# Side-chain swaps in a minibinder directed at an EthD domain-containing protein

The target was an EthD domain-containing protein from Actinomycetes.

Target sequence: MTARGLLIVLSDPAQGADEDEFNRWYSAVHAPEMVERGAAVSFRRLHASGVPLAPGIPELPSYAAVYEIEADTVEDVEAIQQRLDETKHLKRGMSSTLDLSSVRAAFYLPVG

Starting minibinder: MSLAEQATVHVEKTYREGDYSDEQKELLLEVRDDLKELAEKEEEYDVMADPKIADAFFDIFWKIIDKFIEAVGPNHPFVRILQI

Co-folded model of the target and the binder:
């Protein structure tokens, strides 16, 4: 199975949180756990540029984690979700620096 | 707001807005109370500074979340968010 899909996760640091700590934790612990748990092949971390597309457009969360996943079909996504369920007790990377309410995430599959 | 406090908010919203049986609602209130207690301990210690404290915290946290999952199922949005 090649990695043809993405899991895209947008999020913000919690209000008042140390943003440098949020990023260190996310990049060194949180995102790598997704790979270690077998849910993702790799990840990239990005931040919003600060340049709005146009005035008045609602802002999305400031950070993106883009995971490459081995998924071509809905069934593959369901298998990844099952893998996450089976390995949830292995997570030691949740941090109070993450605003859980900010999270916007979805699985994306190849168009063709 | 700390991890346990944020989780409490999500559980309270689930209780308030969900259409659950009396048995499920009782379990949700137990989860809420357990998370509030955990949040008090989280405030007393720097959980991320000591790996042994972090391990103990997450052992408890995930046991509490397992009760939440028993009440609402593994597909609940908050359950999914916690895993990614």
């Amino acid at each position: 199975m090649t990695a043809r899909g993405l899991l895209i996760v947008l999020s913000d640091p919690a209000q008042g949180a140390d943003e440098d700590e949020f990023n260190r934790w996310y990049s060194a612990v949180h995102a790598p756990e997704m790979v270690e748990r077998g849910a993702a092949v790799s990840f990239r971390r990005l931040h919003a540029s600060g340049v709005p597309l146009a005035p008045g457009i609602p802002e999305l969360p400031s950070y993106a984690a883009v995971y490459e996943i081995e998924a071509d079909t809905v069934e593959d996504v369901e298998a990844i979700q099952q893998r996450l369920d089976e390995t949830k007790h292995l997570k030691r990377g949740m941090s109070s620096t993450l605003d859980l309410s900010s999270v916007r995430a979805a699985f994306y599959l190849p168009v063709g | 707001m700390s991890l346990a406090e944020q989780a409490t908010v999500h559980v309270e919203k689930t209780y308030r807005e969900g259409d659950y049986s009396d048995e499920q609602k009782e379990l949700l209130l137990e989860v809420r109370d357990d998370l509030k207690e955990l949040a008090e301990k989280e405030e007393e210690y720097d959980v991320m500074a000591d790996p042994k404290i972090a391990d103990a915290f997450f052992d408890i946290f995930w046991k509490i979340i397992d009760k939440f999952i028993e009440a609402v199922g593994p597909n609940h949005p908050f359950v999914r968010i916690l895993q990614i």

All structures and outcomes described here were predicted computationally, and none was measured in an experiment.

## Round 1: F58L and R80N

Swapping F58L into helix 3 and R80N into helix 4 gave a poorer predicted binder than the starting design, which remained the parent. F58 had rested against target R92 and M94, which the smaller leucine only grazed. R80 had lain against target Q81 and formed a salt bridge with D85, whereas asparagine found no lasting partner. Either loss could have contributed.

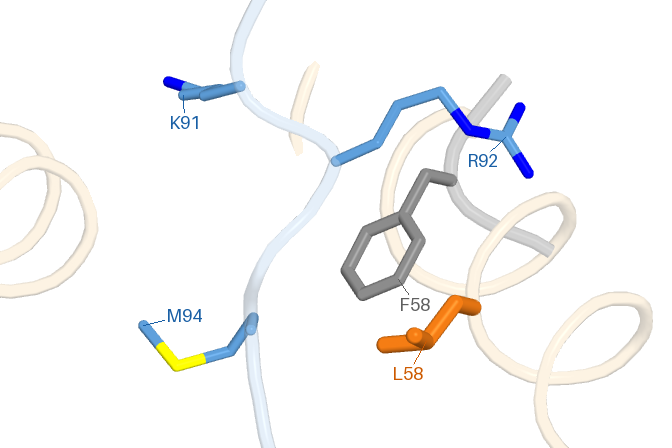
F58L near target K91, R92 and M94, with the old side chain in gray, the new one in orange and target residues in blue. Each close-up shows one of several predicted models, with close polar atoms joined by dashes; the text goes by what most predictions agree on, which may be fewer bonds.

## Round 2: L82E

With L82E in helix 4, predicted affinity was far lower than the parent's. Leucine had made a hydrophobic contact with target L100, while glutamate only brushed K91, M94 and L100. The neighbouring binder residue, Q83, also lost its hydrogen bonds to target D85. A carboxylate is costly to withdraw from water and probably suited this nonpolar spot badly.

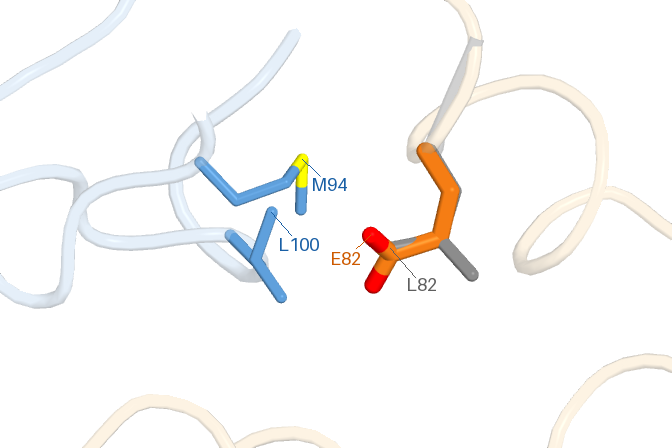
L82E beside target M94 and L100.

## Round 3: V31A

The helix 2 swap V31A left the ranking essentially unchanged and was not carried forward. Neither valine nor alanine engaged the target consistently. Binder W62 gained a hydrogen bond to the backbone of target K88, without evident benefit.

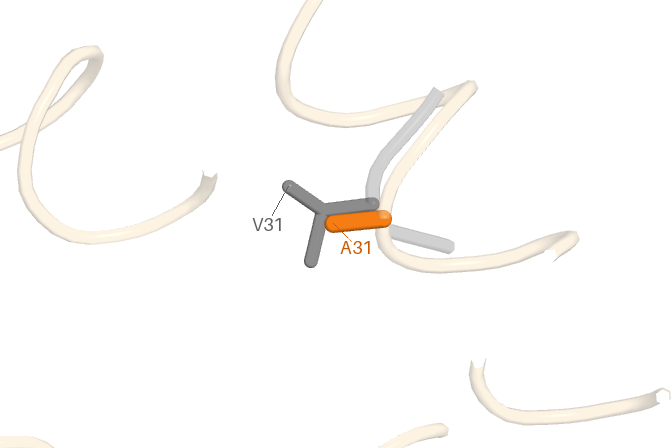
V31A, with no target residue near enough to be drawn.

## Round 4: R80N

On its own, R80N in helix 4 was strongly disfavored by the calculation. The contact with target Q81 and the salt bridge to D85 again disappeared, and binder H10 lost its hydrogen bond to target S101. Short, neutral asparagine presumably lacked both the reach and the charge to stand in for arginine. The contacts did not clearly explain why the penalty had been milder alongside F58L.

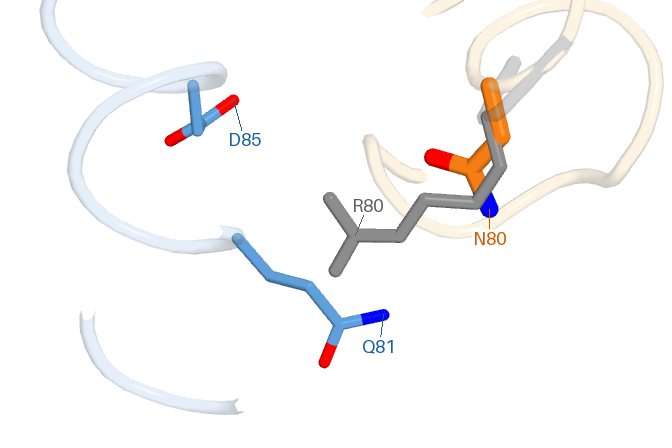
R80N with target Q81 and D85.

## Round 5: Q6F

The design carrying Q6F in helix 1 ranked far below the parent. Glutamine had hydrogen-bonded to the target backbone at L98 and L100. Phenylalanine lay against L100 and S101, but its ring could not replace those bonds. Binder F78 and L82 also lost contact with target L100, suggesting that the swap disturbed the whole cluster around that leucine.

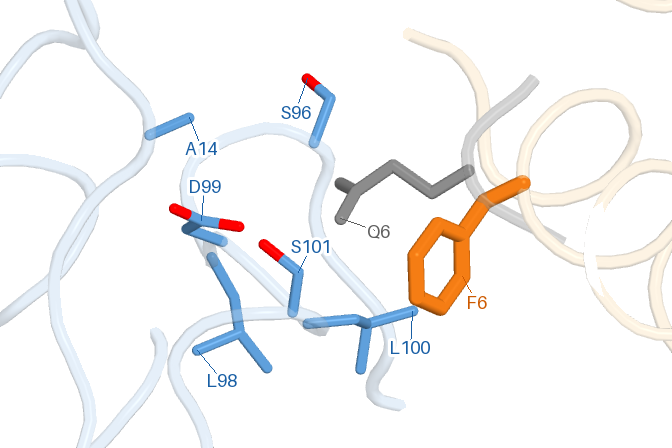
Q6F among target S96, L98, D99, L100 and S101.

## Round 6: L82F

L82F, in helix 4, was expected to hurt binding. The ring kept the contact with target L100 and added one with K91, but binder Q83 lost its backbone hydrogen bond to target R37 and its contact with target L84. Staying hydrophobic cost less than introducing glutamate had, although the extra bulk may have displaced the adjacent residue.

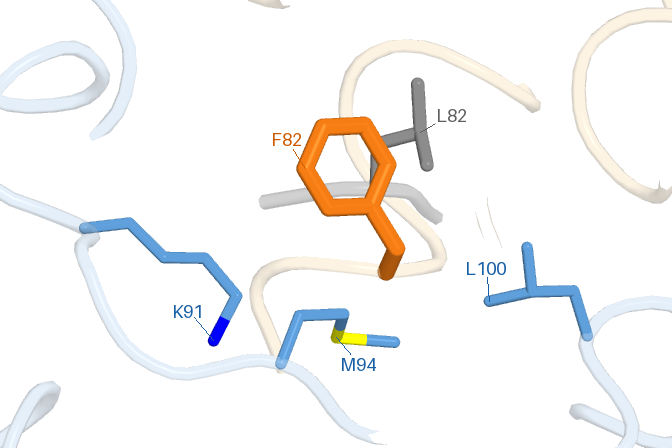
L82F next to target K91, M94 and L100.

## Round 7: F58V and R80H

Combining F58V in helix 3 with R80H in helix 4 lowered predicted affinity. Valine scarcely reached target R92 and gave up M94, while histidine only skimmed target Q81 and made no salt bridge with D85. The salt bridge from binder D66 to target K88 also went. As in round 1, shorter side chains appeared to loosen both sites, and their effects could not be separated.

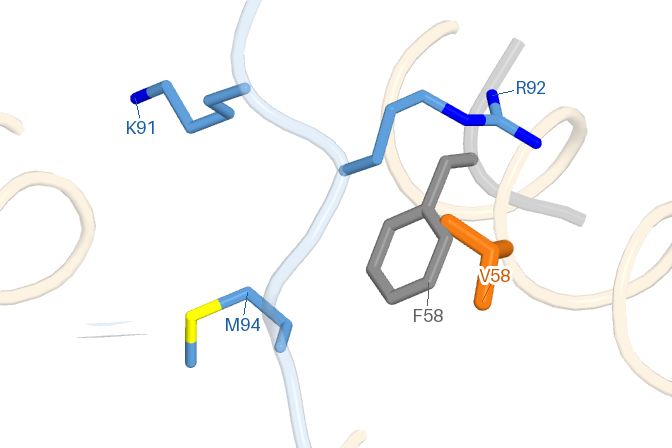
F58V near target K91, R92 and M94.

## Round 8: R80L and Q83Y

Two swaps in helix 4, R80L and Q83Y, produced a much poorer predicted binder. Tyrosine preserved most of glutamine's interactions with target R37, L84, D85 and K88, but leucine made no persistent contact. Binder F58 and D59 also disengaged from target R92. Losing the R80 salt bridge was a plausible cause, given round 4, though the bulky tyrosine may have contributed.

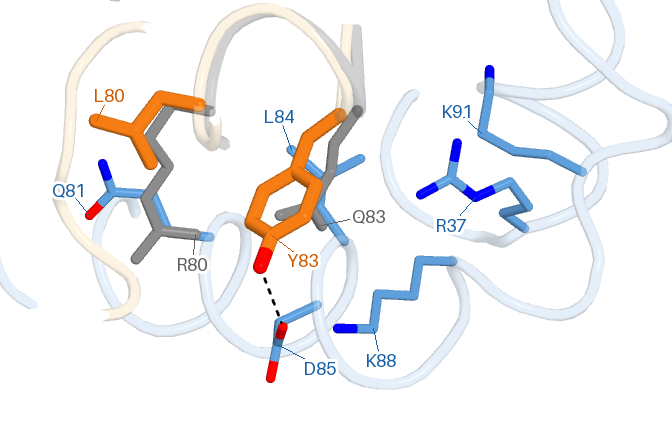
Q83Y and R80L with target R37, Q81, L84, D85 and K88.

## Round 9: Q6V and L82Y

The calculation heavily disfavored Q6V in helix 1 together with L82Y in helix 4. The binder could not be placed reliably on the target, so the new contacts were unknown. In the parent, both positions had met target L100. Removing the hydrogen-bonding amide from one while enlarging the other may have undermined that shared site.

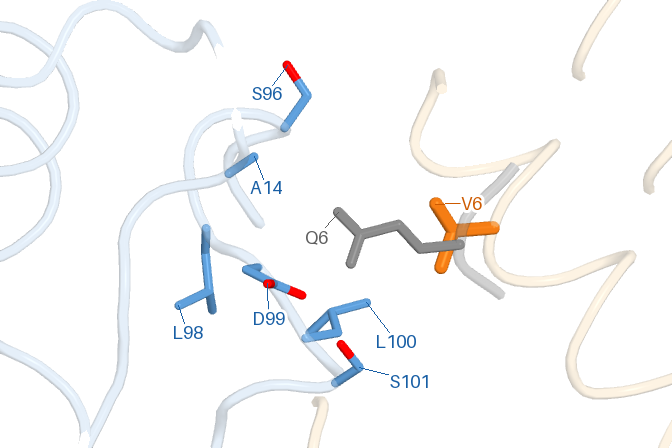
Q6V with target S96, L98, D99, L100 and S101.

## Round 10: L28I and Q83N

With L28I in helix 2 and Q83N in helix 4, predicted affinity was higher, and this design became the parent. Position 28 had no regular contact with the target before or after. At position 83, asparagine retained the backbone hydrogen bond to target R37 and the contacts with L84 and K88. It exchanged glutamine's bonds to target D85 for bonds to R37 and the L84 backbone.

An amide shorter by one carbon may have fitted these partners better, although neither swap was tested alone. The gain came despite the loss of the salt bridge between binder D59 and target R92.

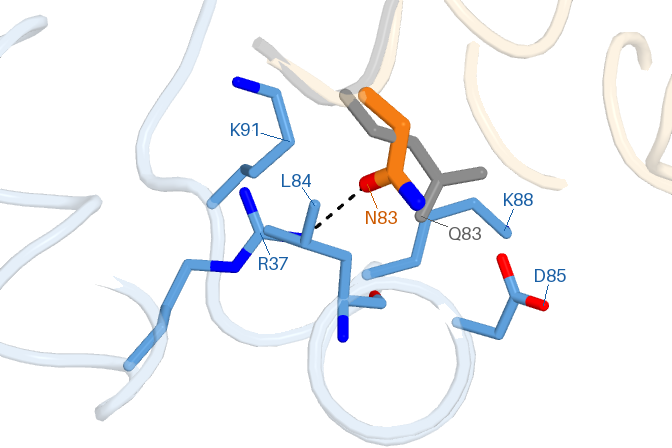
Q83N among target R37, L84, D85, K88 and K91.

## Round 11: Q6R

Q6R in helix 1 ranked far lower than the new parent. Arginine hydrogen-bonded to the target backbone at S95 and L98, but no longer at L100. Binder H10, F58 and F78 lost their respective contacts with target S101, M94 and L100. The longer side chain probably shifted the fit against this loop, and new salt bridges from binder D55 and D59 to target R92 did not compensate.

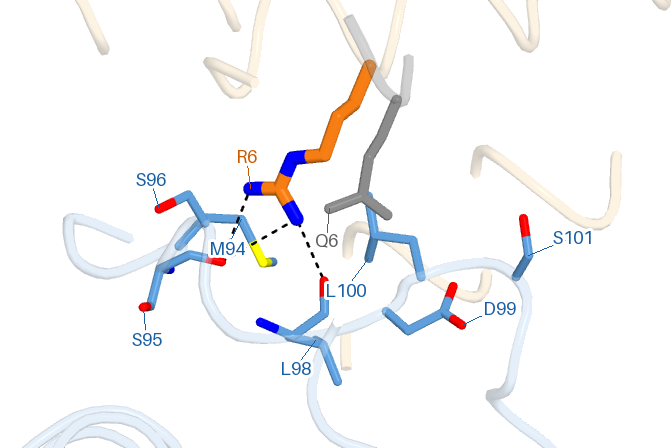
Q6R alongside target S95, S96, L98, L100 and S101.

## Round 12: R80W and L82F

Introducing R80W and L82F into helix 4 was expected to hurt binding severely. No trustworthy bound arrangement emerged for comparison with the parent's contacts at target Q81, D85 and L100. Tryptophan could not supply arginine's charge, and L82F had already been disfavored alone, so both swaps may have played a part.

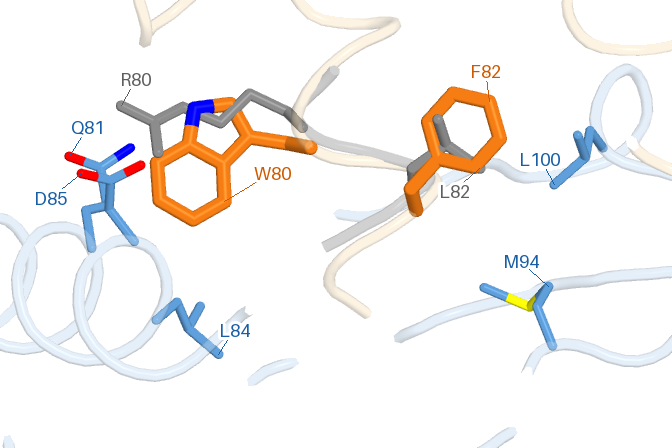
R80W and L82F with target Q81, L84, D85, M94 and L100.

## Round 13: S2V

S2V, in the loop at the binder's N terminus, gave a better predicted binder and was carried into the parent. Valine, like serine, made only glancing contact with target S96, but the adjacent binder residue L3 now settled against S96. The benefit may therefore have been indirect, arising from how the start of helix 1 sat on the target.

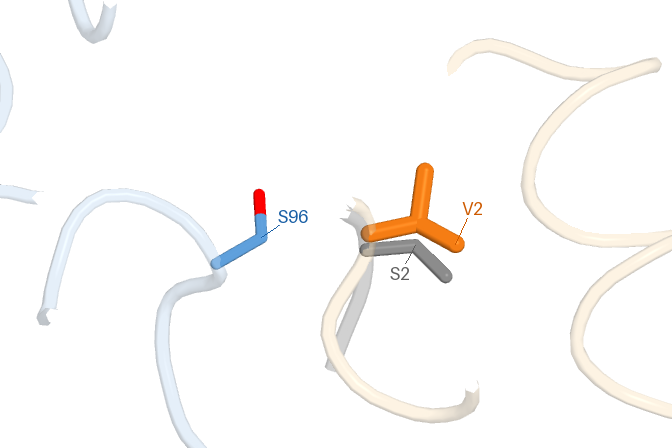
S2V near target S96.

## Round 14: R80S and N83Y

Predicted affinity fell far below the parent's when R80S and N83Y were made in helix 4. Serine held neither target Q81 nor D85. Tyrosine kept the backbone hydrogen bond to target R37 and leaned on K88 and K91, but forfeited asparagine's side-chain bonds to R37 and the L84 backbone. Binder I84 also lost contact with target V9. Both swaps removed polar interactions, so the penalty could not be assigned to either alone.

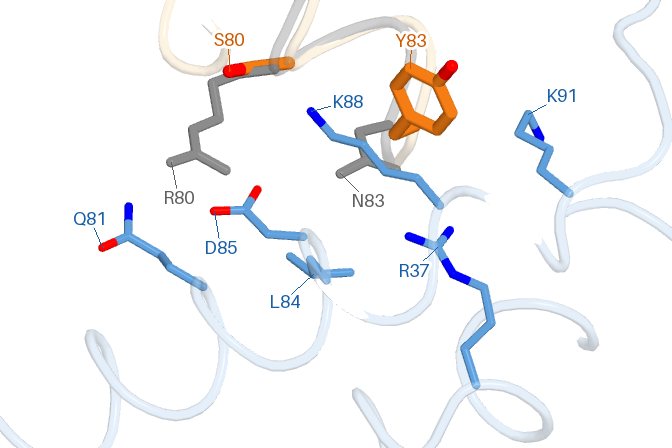
N83Y and R80S among target R37, Q81, L84, D85, K88 and K91.

## Round 15: Q6R and A54K

The pairing of Q6R in helix 1 with A54K in helix 3 ranked lower than the parent. Glutamine had bonded to the target backbone at S96, L98 and L100, whereas arginine engaged only S96. Lysine reached target R92, which alanine had not. The lost backbone bonds probably mattered, and binder F78 again left target L100. The drop was smaller than in round 11, but the parents differed, so A54K could not be credited with softening it.

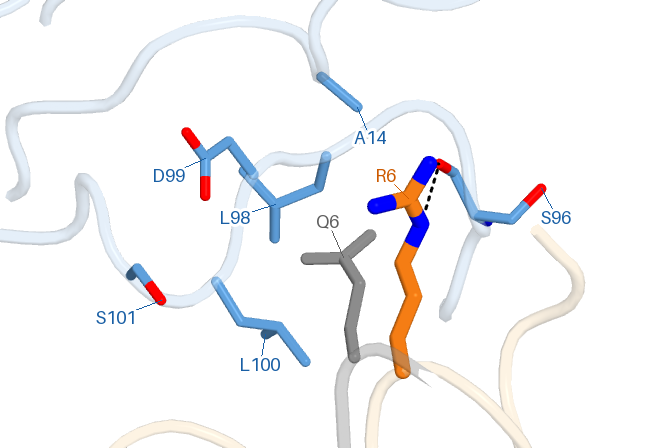
Q6R beside target S96, L98, D99, L100 and S101.

## Round 16: A54K

Tested alone, A54K in helix 3 was disfavored by the calculation. Alanine had made no sustained target contact, and lysine only just met R92. Binder D55, F58 and D59 gained interactions with that arginine, while L3 lost target S96 and F58 lost target G93. A positive charge near R92, or a small shift of the binder, may have outweighed the added contacts.

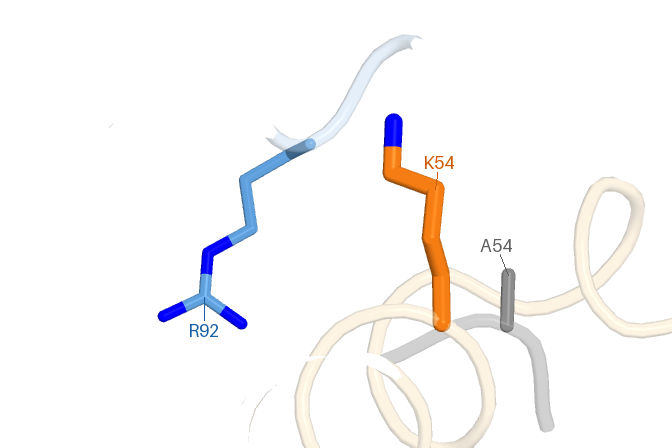
A54K next to target R92.

## Round 17: L3V and E42S

L3V in helix 1 and E42S in helix 2 together yielded a poorer predicted binder. Leucine had spanned target M94 and S96, whereas valine reached only M94, although binder V2 moved against S96. Serine gave up glutamate's marginal contact with target S96. The shorter reach at position 3 seemed the likelier cause, but it was not isolated.

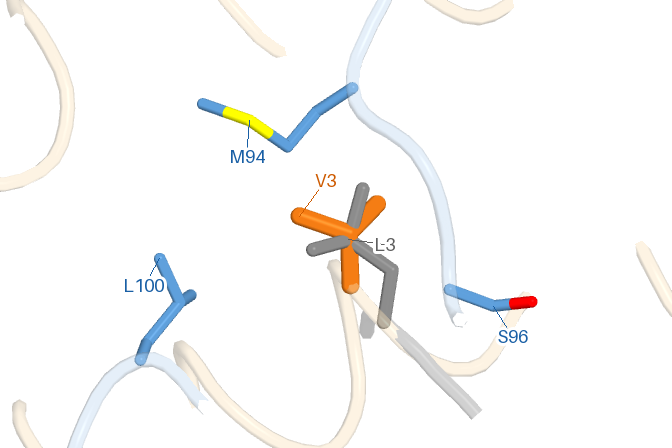
L3V near target M94, S96 and L100.

## The final design and the target's preferences

The best design was the parent established in round 13. It carried S2V, L28I and Q83N, ranked far higher than the starting design, and had a confidently predicted interface.

Final sequence: MVLAEQATVHVEKTYREGDYSDEQKELILEVRDDLKELAEKEEEYDVMADPKIADAFFDIFWKIIDKFIEAVGPNHPFVRILNI

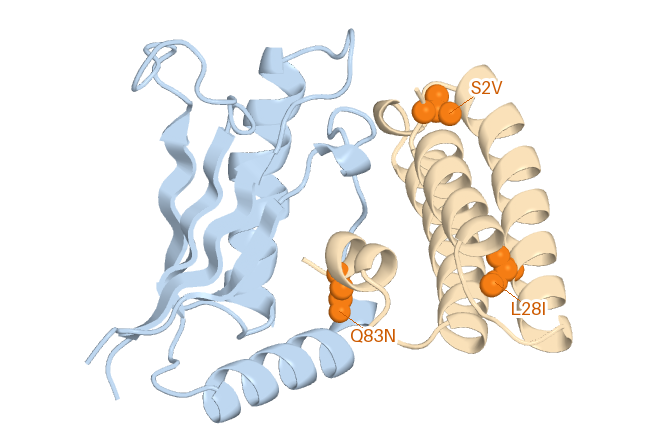
The whole final complex, with the target in pale blue, the binder in pale orange and the side chains changed by S2V, L28I and Q83N as orange spheres.

The predictions favored a binder that held two regions of the target with side chains of closely matched size. Along target residues 94 to 101, they favored glutamine at binder position 6, whose amide bonded to the target backbone, and leucine at position 82 against target L100. Binder L3, H10, F58 and F78 surrounded these contacts, and valine was preferred to serine at position 2. Smaller residues at positions 3 and 58 were disfavored, though only tested alongside other swaps.

Around target R37, Q81, L84 and D85, the predictions favored a long, positive arginine at binder position 80, since every design that replaced it ranked lower. A compact, hydrogen-bonding asparagine appeared to suit position 83, with the caveat that it arrived together with L28I. Binder W62, D66, I69, I81 and I84 completed the modelled interface but, like H10 and F78, were never varied.

The swaps to avoid, on these predictions, were phenylalanine or arginine at position 6, glutamate or an aromatic ring at 82, lysine at 54, and those that broke the salt bridge from position 80 to target D85. Extra salt bridges to target R92 did not make up for a disturbed fit elsewhere.